# A minibinder for the Saccharopolyspora anti-anti-sigma factor

Target, the anti-anti-sigma factor from Saccharopolyspora: MSATSTTFGLVPPQASPSGVQQAPDIPAPARGDRPQRRADHHGGALELRLDRPSSDTIVLAVHGEVDTSTVRRLRELLWHRLASCTGTVVLDLSAMTFVNTSGLHLLDQCQRRAEEHDISFRVVRDDQGLLLRLLDLADAHVRFLVHADLRSALSPR

Starting binder: MTLKELIDFRYDRLISKLKGEPKEIKKEAINLAFYFFGQAFKDALERNPEAYELFLERKRMAEEWGKNN

Predicted structure:
């Protein structure tokens, strides 16, 4: 199982060519990159639960699918918290059932925002192995920490 | 290794890893591979136009390969 290398996570430069602090555009769902799912009657259902296990840590647990149609709602919950007084934000994907490029772009954007605000952003991989499989196939060099489970992600540093 | 050599090395590895995968998986992985490489090496690519042209060409080649294989 390939652990992510976080040391190569330099560079929001192609994503933000001017250096302006804009909220990154989530890839538009409008044309073309939307996954086509016929069997899912929830239409990309996403359930989110926010917990605060300590005064400096927030955990956002994700159930369901992270795709072009659901990623905006996930971003809305994360974005403000990645610039707040919280020291650690854990995105718990253990119960996630699907992820695509829109989801991975959001994770990268979240990591970059966390770095800008000295927040630790940590990701718990999904139980089905979708995240790590896609990252491995893409030979992706990500900057965020990927943990095997929530206990690992909550460990003190 | 030079940036151009790194681009070609990663291109070859990407194609090798994706051989035999479903086309939808290839499409997603190709998009992510070039996205993350571009993010990681943005400053170096901006300073090296020949490498940037190669990067874009290899992206186009990967996308065509994924459609046809």
């Amino acid at each position: 199982m390939s652990a992510t290398s976080t040391t190569f996570g330099l560079v929001p430069p192609q994503a933000s060519p001017s250096g302006v602090q804009q909220a990154p555009d989530i890839p538009a769902p409008a044309r073309g990159d939307r996954p086509q799912r016929r069997a899912d009657h929830h239409g990309g259902a996403l359930e989110l639960r926010l917990d605060r296990p300590s005064s400096d840590t927030i955990v956002l647990a994700v159930h369901g699918e992270v795709d072009t149609s659901t990623v905006r709602r996930l971003r809305e919950l994360l974005w403000h918290r990645l610039a707040s007084c919280t020291g650690t934000v854990v995105l718990d994907l253990s119960a996630m059932t699907f992820v695509n490029t829109s989801g991975l772009h959001l994770l990268d954007q979240c990591q970059r925002r966390a770095e800008e605000h000295d927040i630790s952003f940590r990701v718990v991989r999904d139980d089905q192995g979708l995240l790590l499989r896609l990252l491995d196939l893409a030979d992706a060099h990500v900057r965020f920490l990927v943990h095997a489970d929530l206990r690992s992600a909550l460990s003190p540093r | 290794m030079t940036l151009k050599e790194l681009i070609d090395f990663r291109y070859d590895r990407l194609i090798s890893k994706l051989k035999g995968e479903p086309k939808e998986i290839k499409k997603e992985a190709i998009n992510l591979a070039f996205y993350f490489f571009g993010q990681a090496f943005k400053d170096a690519l901006e300073r090296n136009p020949e490498a940037y042209e190669l990067f874009l060409e290899r992206k186009r080649m990967a996308e065509e390969w994924g459609k046809n294989n």

All structures and effects on binding come from computation, not experiment.

## The acidic patch and its surroundings

The first mutant changes binder arginine 13 to asparagine and phenylalanine 36 to leucine. Predicted affinity is about the same, so the starting design remains the parent. In helix 1, Arg13 loses its salt bridge to the target's Asp139, as does the unchanged Lys17. In helix 2, Leu36 keeps the contact with target Asp108 but not those with Ala140 and Val142. New packing by binder Glu28 and Leu32 may compensate.

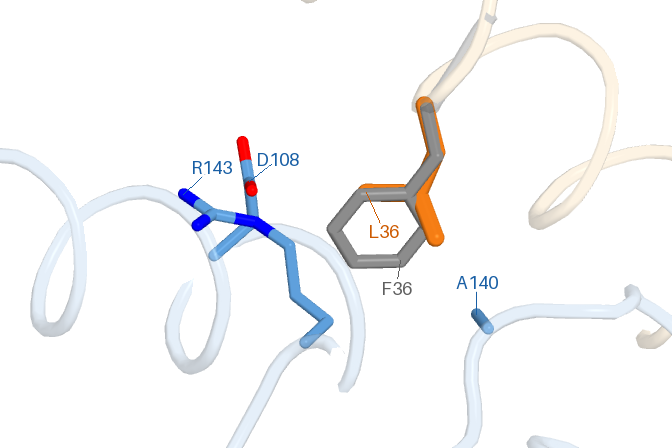
Phenylalanine 36 to leucine near target Asp108, Ala140 and Arg143, with the old side chain gray, the new one orange and target residues blue. Only one of the repeated predictions is pictured each time, with dashes for its possible hydrogen bonds; some don't hold up in repeat predictions, and the text doesn't count them.

Changing leucine 18 to valine and alanine 40 to serine is expected to enhance affinity, and this mutant becomes the parent. The shorter Val18 only grazes target Leu137, against which the leucine packs, and neither residue at position 40 makes a lasting contact. The binder shifts on the target, but the contacts do not explain the gain.

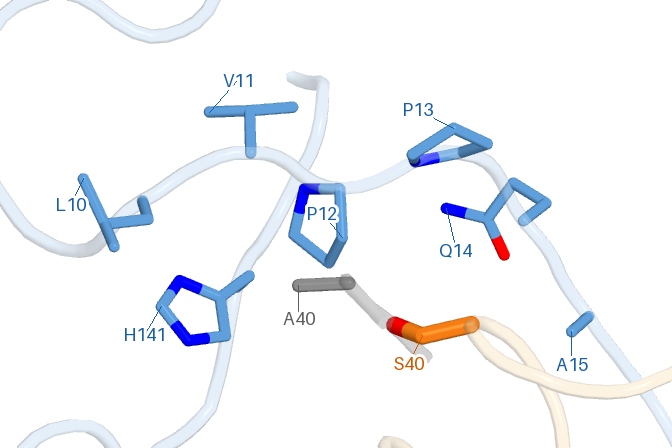
Alanine 40 to serine, with target Leu10 to Ala15 and His141.

With lysine 17 to isoleucine and leucine 45 to arginine, the mutant is a much poorer predicted binder. Lys17 forms a salt bridge with target Asp136 and a hydrogen bond to its backbone, whereas isoleucine can only pack against nearby Leu137 and Asp139. Arg45 finds no partner, and binder Lys42 ends up near the like-charged target Arg112. The lost polar bonds are a plausible cause, though the two changes cannot be separated.

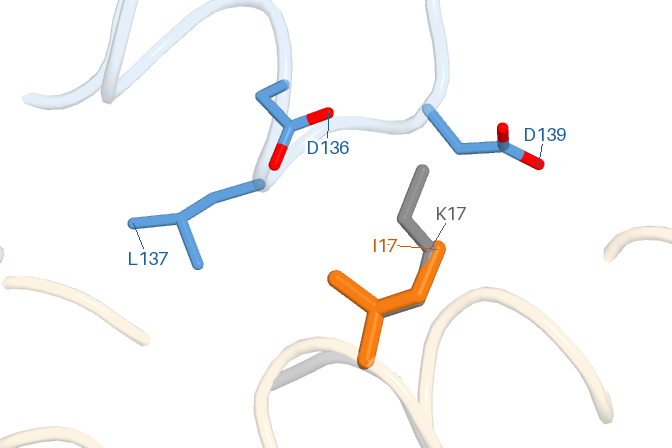
Lysine 17 to isoleucine, beside target Asp136, Leu137 and Asp139.

## The central contacts and their neighbors

Arginine 10 to serine, together with leucine 32 to lysine, is expected to reduce affinity sharply. No reliable binding mode emerges. In the parent, Arg10 pairs with target Asp139, and Leu32 nestles against target Thr101, Leu104 and Leu134. Burying a charge on that largely nonpolar surface is probably costly.

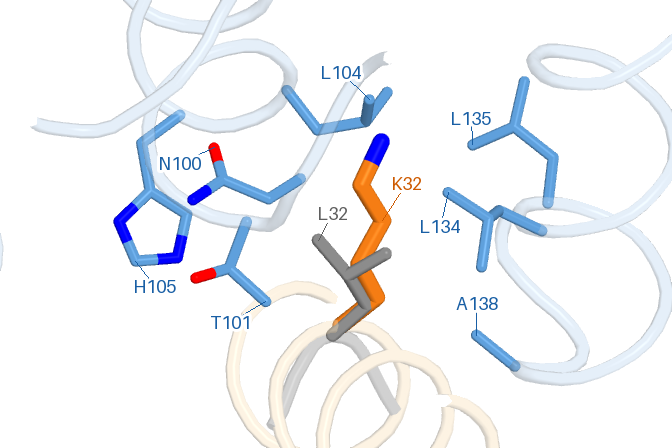
Leucine 32 to lysine on the parent's pose, among target Thr101, Leu104 and Leu134.

Tyrosine 35 to phenylalanine leaves predicted affinity essentially unchanged, and the parent is kept. The ring still lies against target His105 and Asp108, but without its hydroxyl it cannot hydrogen-bond to Asp108. That bond therefore appears dispensable.

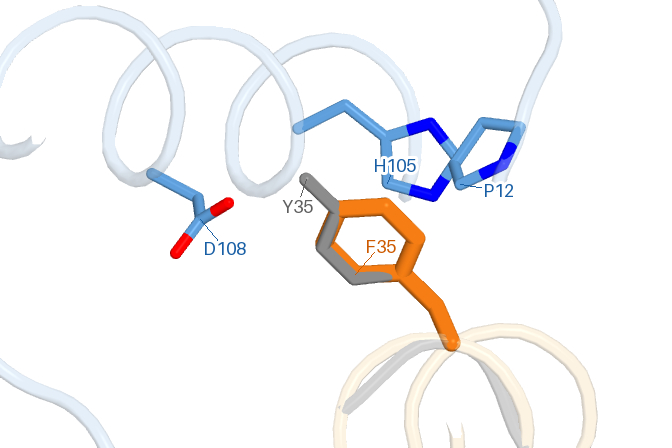
Tyrosine 35 to phenylalanine, against target His105 and Asp108.

A far poorer predicted binder results from proline 22 to tyrosine. Pro22, in the loop between helices 1 and 2, only brushes target Arg133, yet the mutant cannot be placed on the target with confidence. So slight a contact explains little; the bulky ring may disturb the loop or its approach.

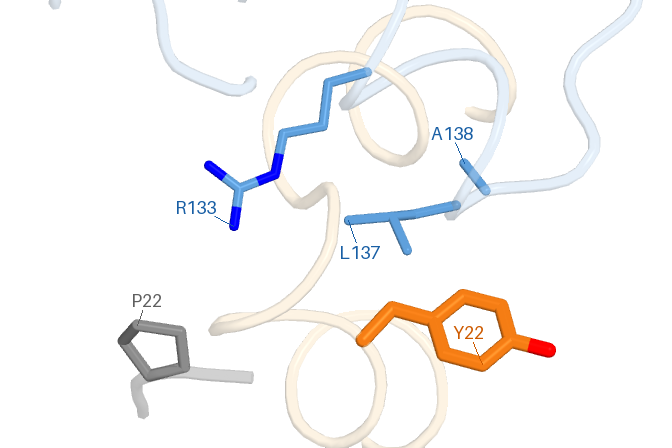
Proline 22 to tyrosine on the parent's pose, near target Arg133 and Leu137.

Combining arginine 10 to isoleucine with phenylalanine 37 to leucine is expected to reduce affinity greatly. The binding mode again becomes uncertain. Isoleucine cannot reproduce the salt bridge to target Asp139, while Phe37 has no regular target contact and might instead support the binder's fold. Either change could be responsible.

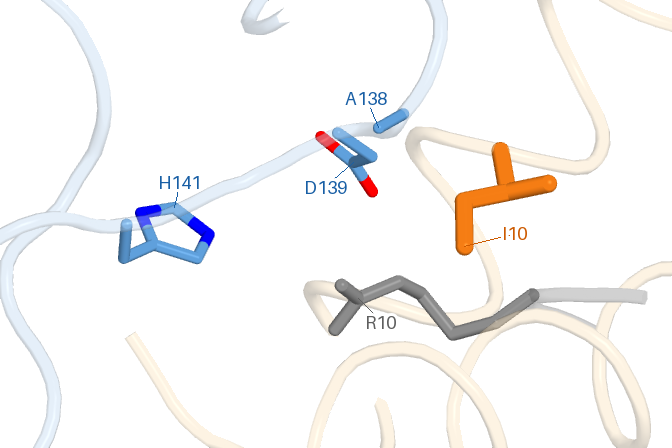
Arginine 10 to isoleucine on the parent's pose, near target Ala138, Asp139 and His141.

The mutant with leucine 6 to tyrosine and serine 40 to alanine is neither a better nor a poorer predicted binder, and is set aside. Tyr6 gains packing against target Phe8, while binder Phe36 loses target Val142. Position 40 still makes no lasting contact, which hints that the serine contributes little.

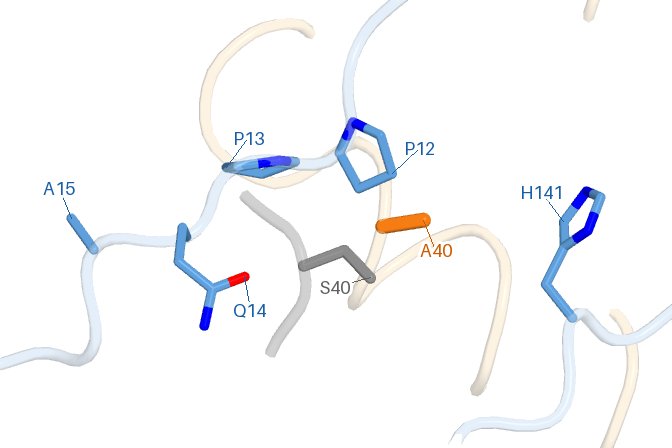
Serine 40 to alanine, with target Pro12 to Ala15 and His141.

Leucine 32 to valine with phenylalanine 36 to leucine is expected to reduce affinity. Val32 keeps the leucine's partners and adds target Ala138, but Leu36 lets go of target Leu135, Ala140 and Val142. Since the first mutant tolerates Leu36, the cost may come from valine or from shrinking both neighboring side chains at once.

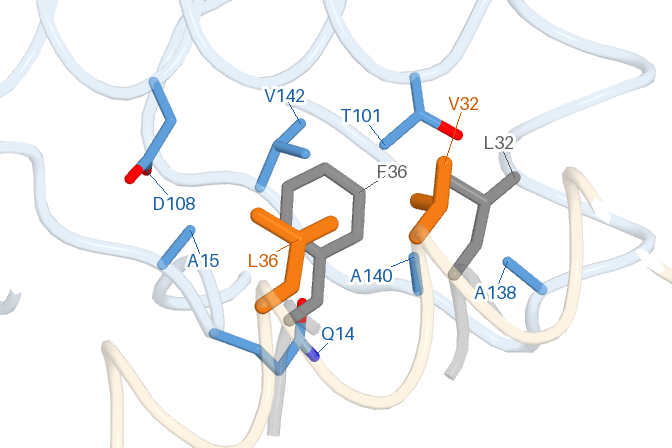
Leucine 32 to valine and phenylalanine 36 to leucine, with target Thr101, Asp108, Ala138, Ala140 and Val142.

## Helix 3, the rim and the alanine contacts

Glycine 66 to leucine gives a better predicted binder, which becomes the parent. Neither residue engages the target from this position in helix 3, so contacts offer no explanation. Leucine favors a helix more than glycine does and may steady the binder itself.

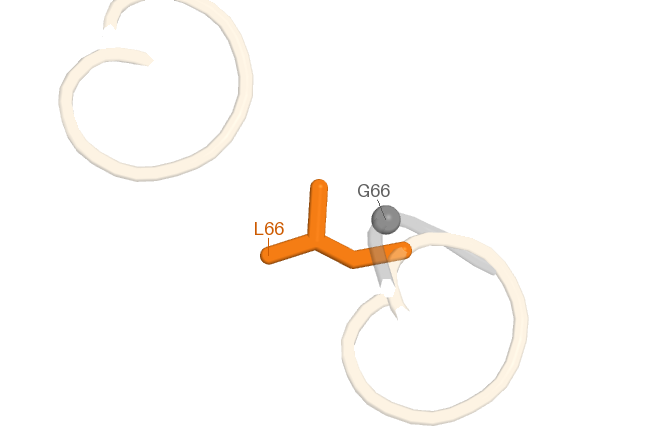
Glycine 66 to leucine, with no target residue close enough to draw.

Changing glutamine 39 to glutamate is expected to reduce affinity. Gln39 packs against target Arg112 and hydrogen-bonds to it. Glutamate might seem a natural partner for arginine, but here it leaves Arg112, touches target Val20 and lies close to the negative Asp108. Repulsion probably makes the neutral amide the better fit.

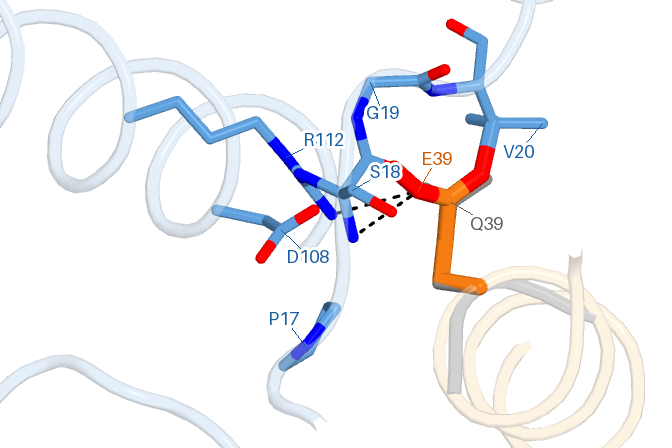
Glutamine 39 to glutamate, with target Val20, Asp108 and Arg112.

Arginine 10 to histidine plus alanine 29 to leucine makes a much poorer predicted binder. The complex has no dependable arrangement. Histidine is ill suited to keeping the salt bridge with target Asp139, and Ala29 already sits against target Leu137, where a leucine may not fit. Neither effect is isolated.

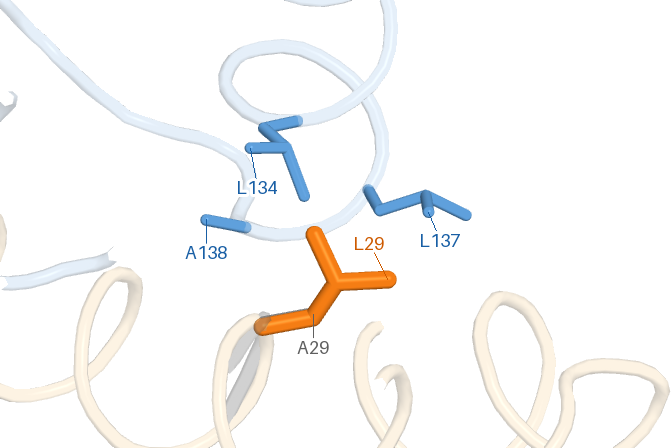
Alanine 29 to leucine on the parent's pose, facing target Leu134, Leu137 and Ala138.

A steep fall in affinity is expected from alanine 33 to arginine with tyrosine 52 to asparagine. No convincing complex forms. Ala33 rests on target Ala138, apparently leaving little room for a long, charged side chain. In helix 3, asparagine also removes the ring that packs against target Thr4 and Phe8, so both changes are suspects.

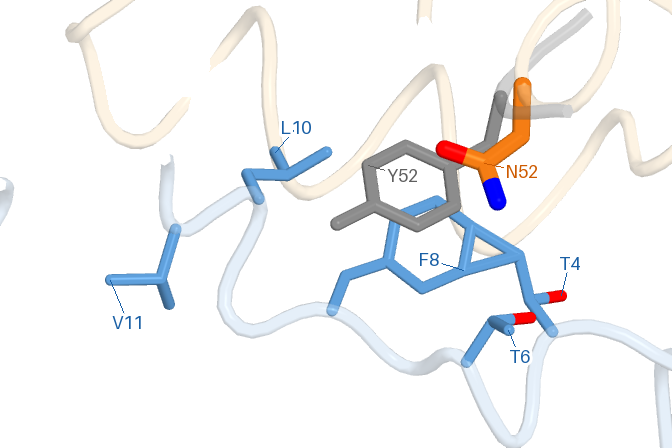
Tyrosine 52 to asparagine on the parent's pose, near target Thr4, Thr6 and Phe8.

## The face of helix 2 and its flanks

Leucine 32 to isoleucine, paired with leucine 45 to phenylalanine, is expected to enhance affinity, and both changes pass into the new parent. Ile32 retains target Thr101, Leu104 and Leu134 and adds Ala138, while Phe45 gives up the leucine's contact with target Phe8. Binder Lys17 gains a salt bridge to target Asp139, and binder Glu24 meets target Phe98. Isoleucine may fill its site better, but the credit belongs to the pair.

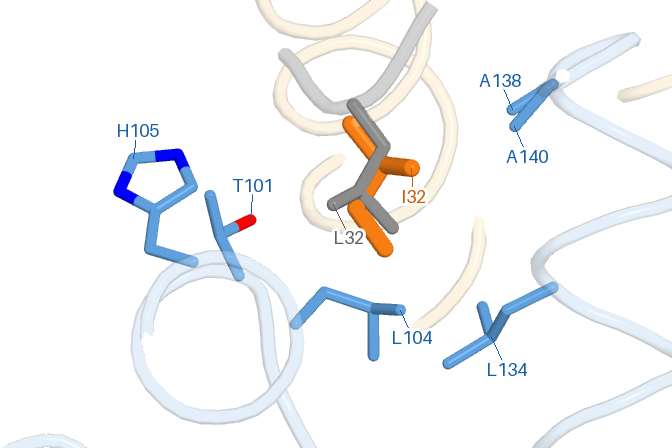
Leucine 32 to isoleucine, among target Thr101, Leu104, Leu134 and Ala138.

With phenylalanine 36 to isoleucine, the mutant is a poorer predicted binder. The ring spans target Leu104, Asp108, Ala140 and Val142, whereas isoleucine reaches only Ala140. As the binder shifts, the hydrogen bonds from its Glu28 side chain to target Thr101 and from its Tyr35 to target Asp108 are lost. The branched side chain seems to cover this broad patch less well.

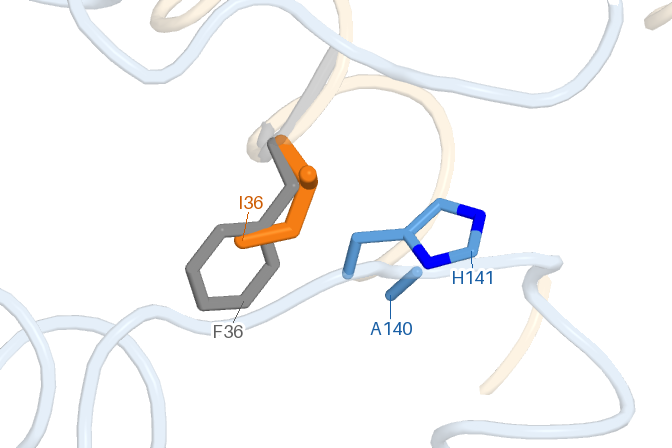
Phenylalanine 36 to isoleucine, beside target Ala140 and His141.

Glutamate 24 to tyrosine and asparagine 31 to glutamine together have little effect on predicted affinity, so the parent stands. Tyr24 packs against target Phe98, as the glutamate does, and the longer Gln31 adds a hydrogen bond to target Thr101. An extra bond evidently need not improve the prediction.

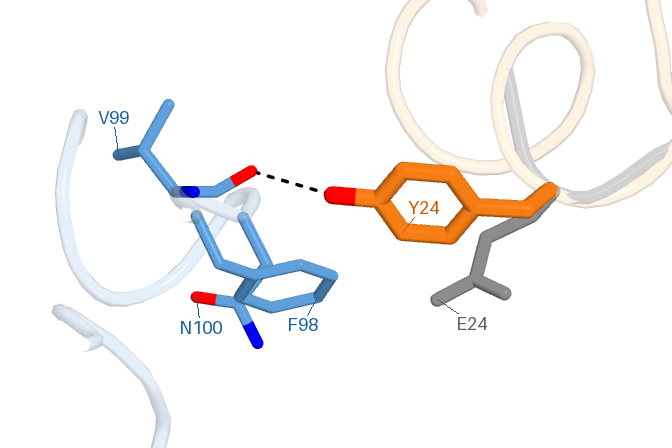
Glutamate 24 to tyrosine, near target Phe98, Val99 and Asn100.

Arginine 10 to phenylalanine yields a comparable predicted binder and is not carried forward. The hydrogen bond to the backbone of target Asp139 disappears, with no contact to replace it. Arg10 is thus dispensable in this parent, which suggests that the accompanying changes at positions 32, 37 and 29 may account for the earlier losses.

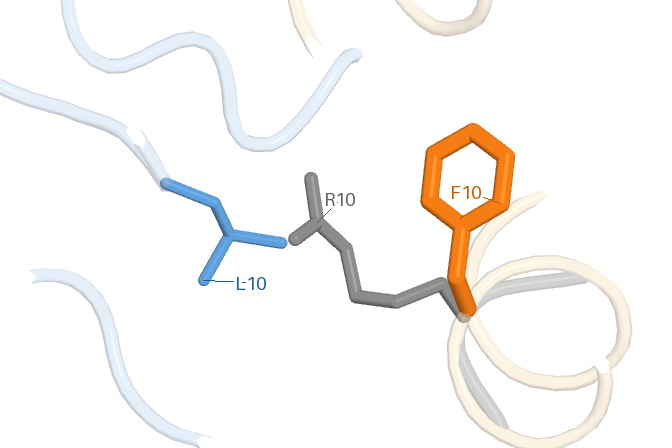
Arginine 10 to phenylalanine, with target Leu10.

Shortening isoleucine 25 to valine is expected to reduce affinity. Ile25 packs against target Leu134, but valine merely skims Leu137. Binder Arg13, Lys17 and Glu24 also lose contacts, so the missing methyl group may help seat both helices.

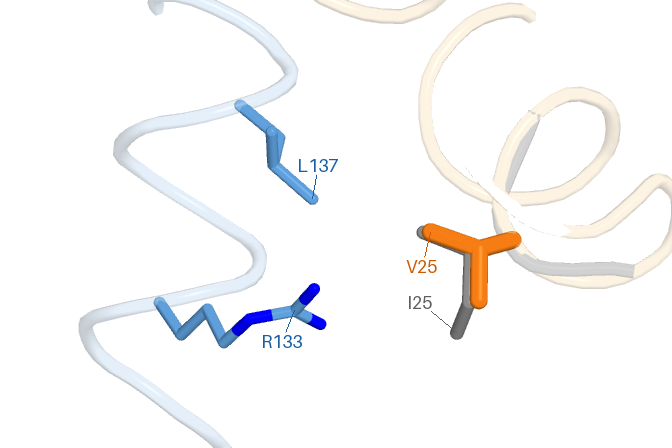
Isoleucine 25 to valine, near target Arg133 and Leu137.

Proline 22 to serine with asparagine 31 to glutamate leaves predicted affinity about level, and neither is kept. Position 22 stays clear of the target, while Glu31 adds a hydrogen bond to target Thr101. Tolerance of serine suggests that the earlier trouble lies with tyrosine's bulk rather than the loss of proline.

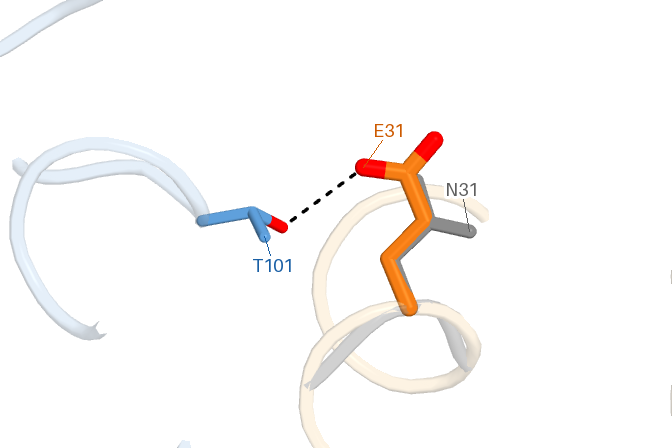
Asparagine 31 to glutamate, beside target Thr101.

## What the target asks of a binder

The best design carries Val18, Ile32, Ser40, Phe45 and Leu66. It is a far better predicted binder than the starting design, and its interface is modelled with confidence.

Final binder: MTLKELIDFRYDRLISKVKGEPKEIKKEAINIAFYFFGQSFKDAFERNPEAYELFLERKRMAEEWLKNN

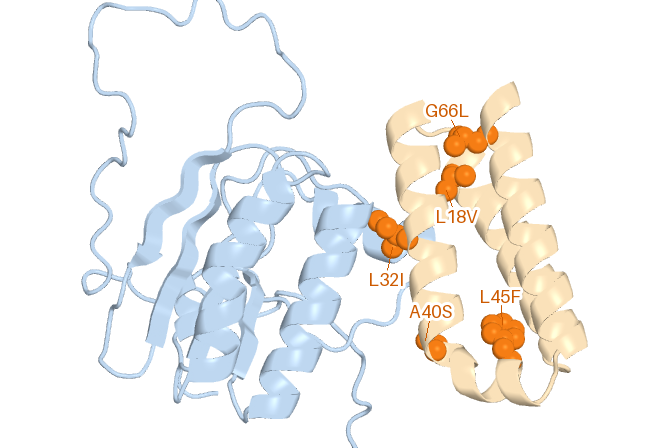
The final complex, with the target pale blue, the binder pale orange and side chains that differ from the start as orange spheres.

The predictions favor a nonpolar center on helix 2. Binder Ile25 and Ile32 cover the surface around target Leu104 and Leu134, and Phe36 extends toward Ala140 and Val142. Small residues at binder positions 29 and 33 appear to suit target Leu137 and Ala138, although that evidence comes from paired changes. Position 35 accepts either tyrosine or phenylalanine against target His105 and Asp108.

At the edges, the predictions favor keeping binder Lys17 opposite target Asp136 and Asp139, and a neutral Gln39 beside target Arg112. Binder Glu21 and Glu28 pair with target Arg133 and Thr101, respectively, but are untested. Positions 10, 13, 24 and 31 each tolerate some substitution, and leucine is preferred to glycine at 66, away from the interface.

The clearest things to avoid are tyrosine at binder position 22, valine at 25, isoleucine at 36 and a negative charge at 39. Charge at 32 and bulk at 29 or 33 are probably disfavored as well.